Client: What surface of the target does the binder cover?

Consultant: The target is a Petrosaviidae protein containing a prokaryotic-type class I peptide chain release factor domain, and the sequence may be just one domain. The surface combines two loops with parts of several helices. All structures and binding effects here are computed, not measured.

Client: The target is: MRSSWRSARWTPTRLPAPVASTRNKRESAVRLKHLPTGTIAQAVEDRSQHKNRAAALSRLRTLLALKVRKEIDLDEYKPPPEILQILPAKATIRGADVGPQIGPNNPKFAMGMQALLDLIFAVEGSVSDAAKILGLSTGALSRLILSDDSLRRAVNELRTSKGMRPLK

The starting nanobody, numbered sequentially, is: QVKLQESGGGLVQPGGSLRLSCASSVPISKLKQEGWYRQAPGKQRELVAGINRKDSVMYADSVKGRFTISRDDAKNTVFLQMNSLTTEDTAVYYCNADKIKFLIIFEYWGQGTQVTVSS

Backbone model:
Amino acid sequence: MRSSWRSARWTPTRLPAPVASTRNKRESAVRLKHLPTGTIAQAVEDRSQHKNRAAALSRLRTLLALKVRKEIDLDEYKPPPEILQILPAKATIRGADVGPQIGPNNPKFAMGMQALLDLIFAVEGSVSDAAKILGLSTGALSRLILSDDSLRRAVNELRTSKGMRPLK
Amino acid sequence: QVKLQESGGGLVQPGGSLRLSCASSVPISKLKQEGWYRQAPGKQRELVAGINRKDSVMYADSVKGRFTISRDDAKNTVFLQMNSLTTEDTAVYYCNADKIKFLIIFEYWGQGTQVTVSS
């Protein structure tokens, strides 16, 4: 009788022991489910459950960034703060108060990636059109996209589906 | 494009009730699920309640038993009934809906409605 949403809440899930049957710490593996989307991520590499939870959460955020889109009206587009953080300092829409550019290893990069993909989807894969909107050269935006494998693959899958050449 | 519009927010005393509404520009039967989120000043936006097309519901622990999400497909509207309100419930409340197209989840947000609980 329990709601399916509540039964599927965030819960650490122990993975099966490695084939060698060494007793790993049973609670170190972490499996996270994002209930609204059903998206699952896991991490098992560390002895510390807290470190594995952080890694699993980071992976989950990346998966959601790739899977969840916000529909954009280009005529009224206002870049969200998350995209500004990942843009190079030369981007004309980037204000002085945004701080240093964050890279793919920063935990907040996934939110910027999500916002960038929203824009690229709205311009139907045109990196040049997205670059103009962001106040960047096409080359600068292409370099940003190529700096992260997940972002590169997502952009190139979209571009290929629209009959465009993949970047690189 | 789906447009969502919230209404029903306002000022209420502790222990009081409010009913929020979220009107959709498209039939909500075409949406995968709907939800209510809230954001207090200086805090992250948090899920309050969700409902899917099969009327399965979810509530944040902090509102369970006090809040009820429901929908009316004929009115294209999702509701959040909020009872036994406390000052901790003060926030801007946002309606959210998801639509799935080709395995991509498109999310939509309303503009928000203020709820203020104070004596």

What does glycine in place of the binder's Ile104 do?

Consultant: Predicted binding is essentially unchanged. Neither the start nor this CDR3 variant settles into a reliable pose, so there are no contacts to compare.

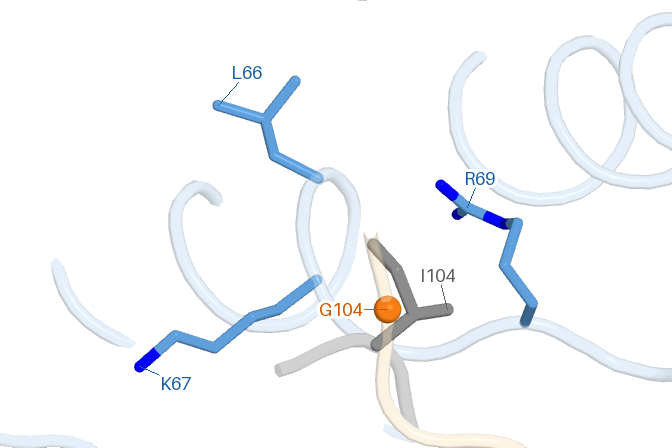
Glycine in place of Ile104 near target Leu66, Lys67 and Arg69, with old side chains gray, new ones orange and target residues blue. Dashes in these pictures mark polar contacts in a single prediction; only those that persist from model to model count as bonds in the text.

Client: And tyrosine in place of Met58, in CDR2, with arginine in place of Glu107, in CDR3?

Consultant: The pair is predicted to impair binding. The pose remains uncertain, and neither edit can be singled out.

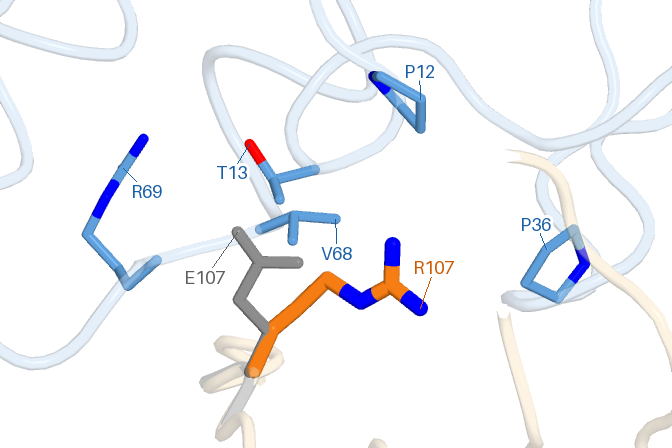
Arginine in place of Glu107 near target Pro36, Val68 and Arg69, with the old binder overlaid on the new pose.

Client: What about arginine in place of Tyr108?

Consultant: That is a poorer predicted binder. CDR3 trades an aromatic ring for a positive charge, but no dependable pose explains the loss.

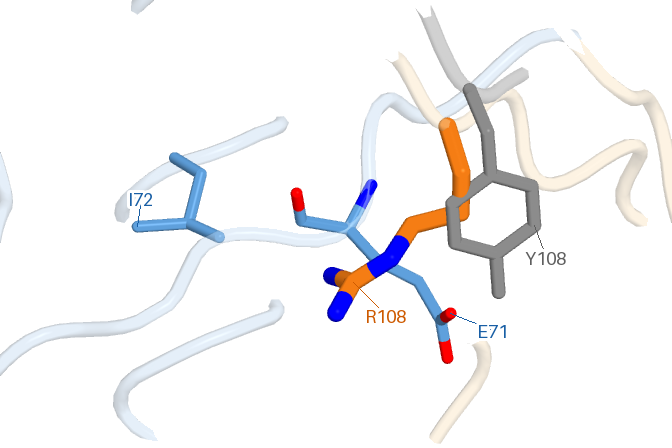
Arginine in place of Tyr108 near target Glu71 and Ile72.

Client: How about aspartate in place of Asn52, with tyrosine in place of Phe106?

Consultant: This is a better predicted binder and becomes the incumbent, the design that further edits build on. A credible pose appears, with Tyr106 in CDR3 lying against the target's Arg69 and Glu71. Asp52 in CDR2 makes no lasting contact, though this round cannot divide the credit.

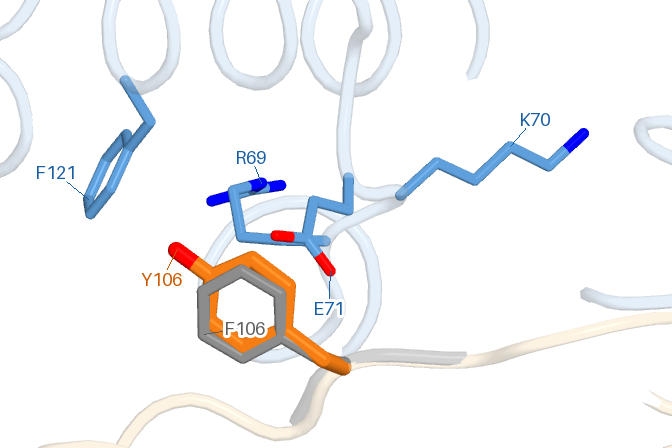
Tyrosine in place of Phe106 near target Arg69, Lys70 and Glu71, with the old binder overlaid on the new pose.

Client: Glutamate in place of Gln33, with phenylalanine in place of Tyr108?

Consultant: They are predicted to impair binding severely. In the incumbent, Gln33 in CDR1 rests on the target's Pro36, and Tyr108 hydrogen-bonds to its Glu71. Adding charge beside the proline or removing the hydroxyl could each explain why the pose dissolves.

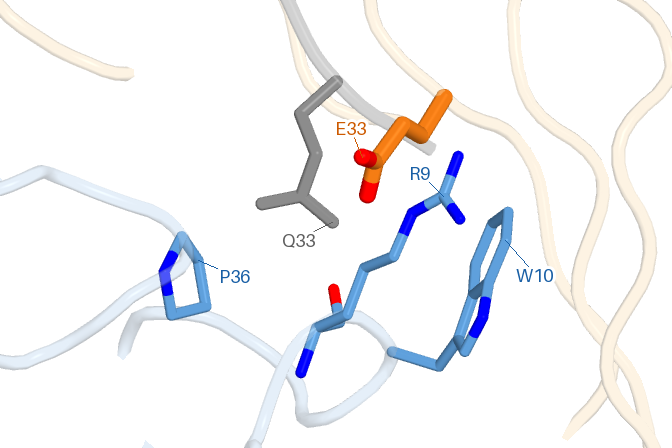
Glutamate in place of Gln33 near target Arg9, Trp10 and Pro36.

Client: What if phenylalanine goes back in place of Tyr106?

Consultant: The reversal makes a poorer predicted binder. The ring still meets the target's Arg69 but loses Glu71. Only the hydroxyl differs, suggesting that it helps the side chain span both residues.

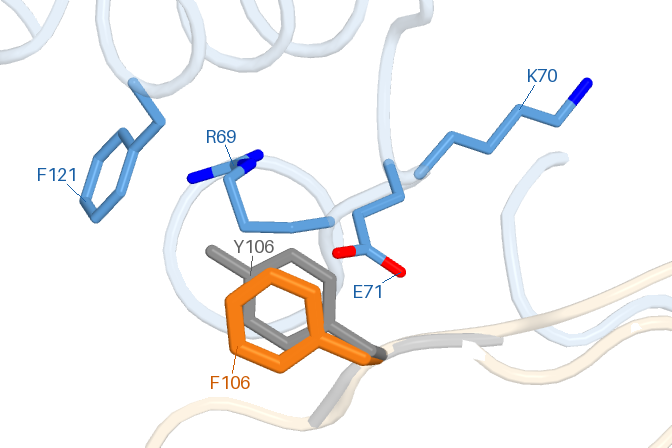
Phenylalanine in place of Tyr106 near target Arg69, Glu71 and Phe121.

Client: Leucine in place of Asp98, with glutamine in place of Glu107?

Consultant: Together they are predicted to improve binding, and both are kept. Asp98 in CDR3 has no stable contact, whereas leucine reaches the target's nonpolar Pro36. Gln107 retains the backbone hydrogen bond to target Arg69 but gives up a salt bridge to Arg14 and contact with Val68 and Lys70. Better packing or less negative charge may outweigh those losses.

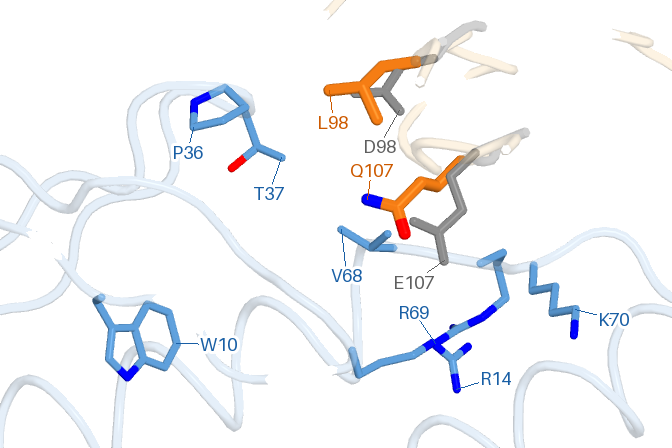
Leucine in place of Asp98 and glutamine in place of Glu107 near target Arg14, Pro36 and Arg69.

Client: Glutamate in place of Gln33, now with isoleucine in place of Leu98?

Consultant: The result is a far poorer predicted binder, with no trustworthy pose. Both original residues touch the target's Pro36. Glu33 has now appeared in two large losses, which makes it suspect, although isoleucine's different branching may also matter.

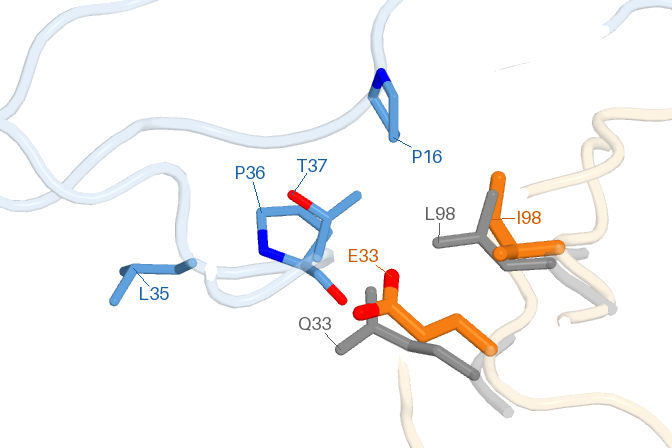
Glutamate in place of Gln33 and isoleucine in place of Leu98 near target Leu35, Pro36 and Thr37.

Client: Asparagine in place of Leu98, with arginine in place of Ile104?

Consultant: Predicted binding stays about level, so the incumbent stands. Asn98 swaps packing on the target's Pro36 for a hydrogen bond to its backbone. Arg104 keeps isoleucine's contacts with target Arg69 and Phe121, adding contact with Lys67, a hydrogen bond to the Leu66 backbone and a salt bridge to Glu157. As the pose shifts, framework residues reach target Leu35 and Pro36, while binder Met58 leaves Leu35. Repulsion between Arg104 and Arg69 may offset the gains.

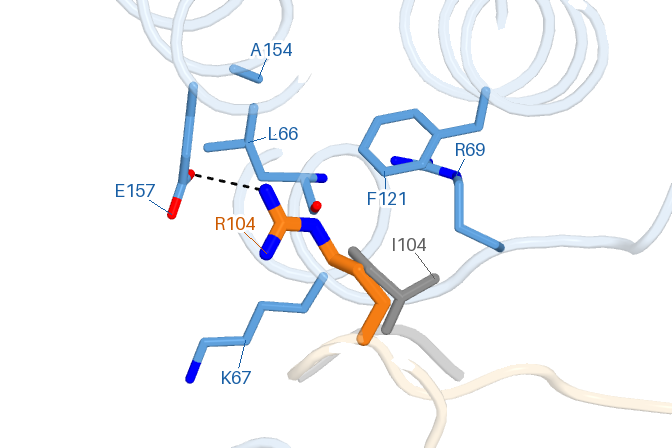
Arginine in place of Ile104 near target Leu66, Arg69, Phe121 and Glu157.

Client: Aspartate in place of Ile105?

Consultant: It is predicted to impair binding sharply. Backbone hydrogen bonds to the target's Lys67 and Arg69 survive, as does contact with Val68, but packing against Thr37 and Lys67 goes. The pose moves, and new contacts from binder Lys32 and Ile104 do not compensate. Partly burying a charge here is probably costly.

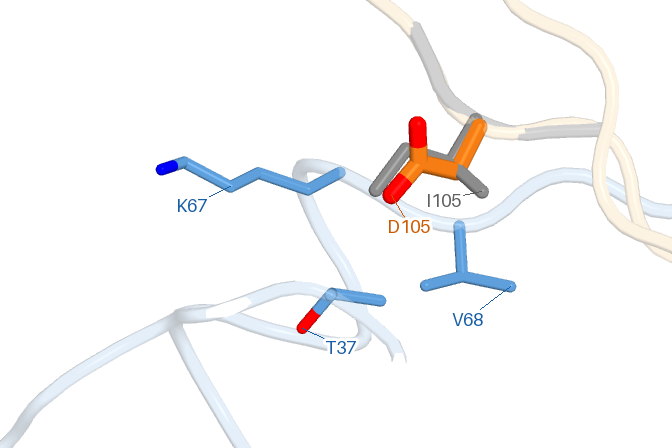
Aspartate in place of Ile105 near target Thr37, Lys67 and Val68.

Client: Phenylalanine in place of Leu98, with threonine in place of Tyr108?

Consultant: That gives a much poorer predicted binder whose placement is unclear. A bulkier ring may crowd the target's Pro36, where leucine fits, or threonine may fall short of Glu71, which tyrosine hydrogen-bonds to.

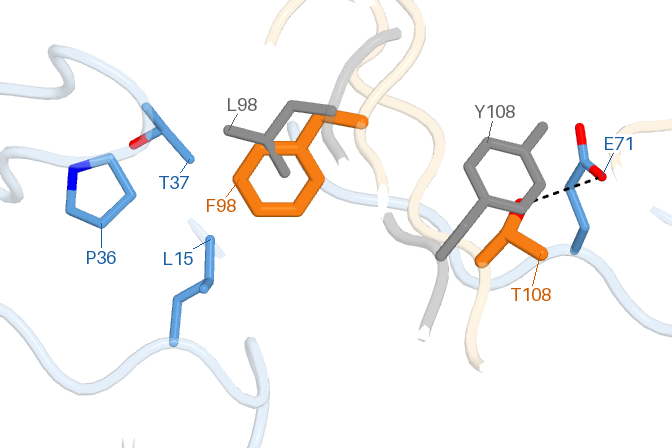
Phenylalanine in place of Leu98 and threonine in place of Tyr108 near target Pro36, Thr37 and Glu71.

Client: Phenylalanine in place of Gln33?

Consultant: This edit is predicted to improve binding and joins the incumbent. Both side chains contact the target's Pro36, though the pose adjusts. Aromatic rings stack well against proline, which plausibly explains the gain.

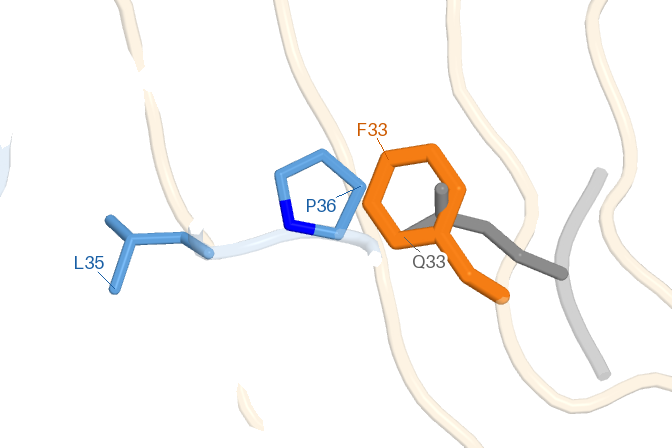
Phenylalanine in place of Gln33 near target Leu35 and Pro36.

Client: Asparagine in place of Lys32, with asparagine in place of Tyr108?

Consultant: The design is a poorer predicted binder. In a shifted pose, position 32 in CDR1 lets go of the target's Thr37. Asn108 still hydrogen-bonds to target Glu71 but lacks tyrosine's packing against it. Either shorter side chain could be responsible.

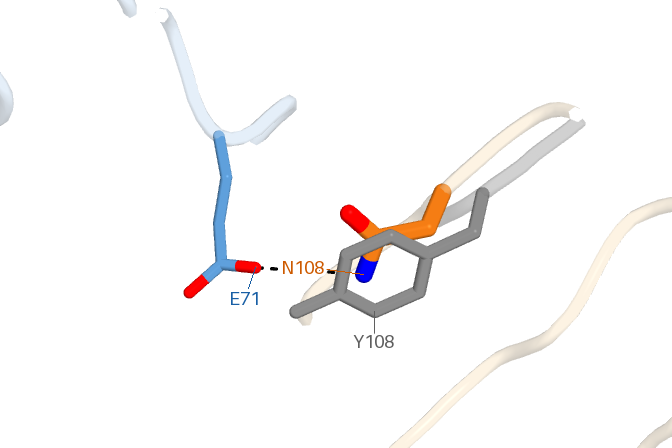
Asparagine in place of Tyr108 near target Glu71.

Client: Asparagine in place of Lys32, with alanine in place of Phe33?

Consultant: These are predicted to impair binding greatly. The binder moves, and the two positions lose their hold on the target's Thr37 and Pro36, respectively. CDR1 seems to need side chains that reach this loop.

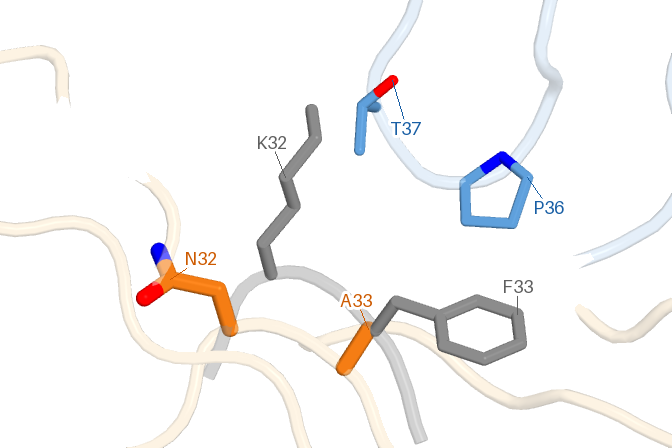
Asparagine in place of Lys32 and alanine in place of Phe33 near target Pro36 and Thr37.

Client: Alanine in place of Ile104?

Consultant: It yields a better predicted binder and is carried forward. Alanine keeps contact with the target's Arg69 but leaves Phe121. The pose shifts, so binder Leu103 gains target Glu157 and Leu158, while Ile105 loses Val68. Trimming the side chain may let CDR3 reseat; glycine's neutral result came in a design without a settled pose.

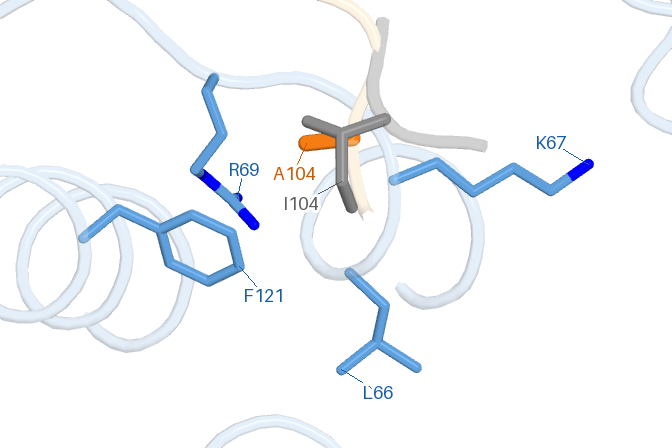
Alanine in place of Ile104 near target Lys67, Arg69 and Phe121.

Client: Valine in place of Ile105?

Consultant: Predicted binding hardly changes, and isoleucine stays. The pose moves and packing switches from the target's Thr37 to Lys67, with the backbone hydrogen bonds to Lys67 and Arg69 intact. Either branched, nonpolar residue appears to fit.

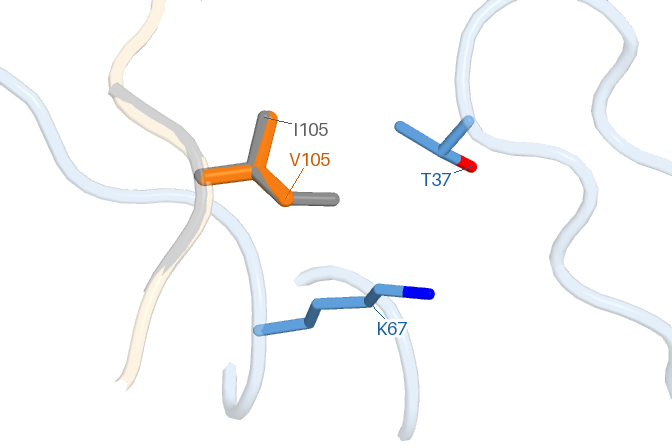
Valine in place of Ile105 near target Thr37 and Lys67.

Client: Which design comes out best overall?

Consultant: The one carrying Phe33, Asp52, Leu98, Ala104, Tyr106 and Gln107. It is a far better predicted binder than the start, with a confidently modelled interface: QVKLQESGGGLVQPGGSLRLSCASSVPISKLKFEGWYRQAPGKQRELVAGIDRKDSVMYADSVKGRFTISRDDAKNTVFLQMNSLTTEDTAVYYCNALKIKFLAIYQYWGQGTQVTVSS

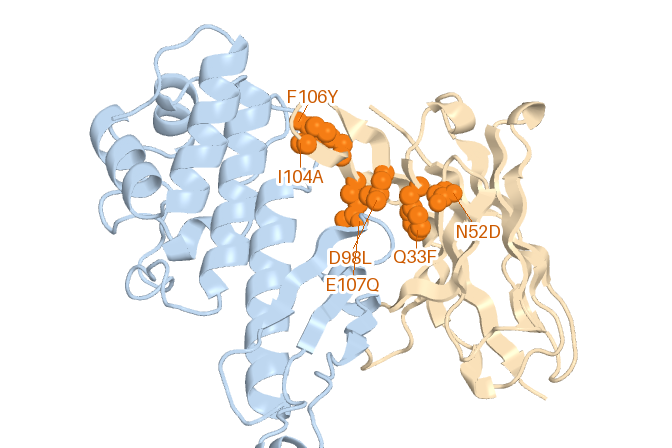
The final complex, with the target pale blue, the binder pale orange and side chains that differ from the start as orange spheres.

Client: So what does this target want from a binder?

Consultant: The predictions favor a CDR3 running along the target's Lys67 to Glu71, held by backbone hydrogen bonds from binder positions 105 and 107. They favor a branched, nonpolar side chain at 105, alanine at 104, and tyrosines at 106 and 108 reaching target Glu71. At the target's Pro36 and Thr37, they favor an aromatic ring at binder position 33, supported by Lys32 and Leu98. Binder Phe102 and Leu103 cover the helical patch around target Phe121, Glu157, Leu158 and Ser161, though neither is varied here.

The predictions argue against aspartate at 105 and losing the hydroxyl at 106. Less certainly, because the evidence comes mostly from paired edits, they disfavor glutamate at 33, shortening 32 and 33, and replacing Tyr108.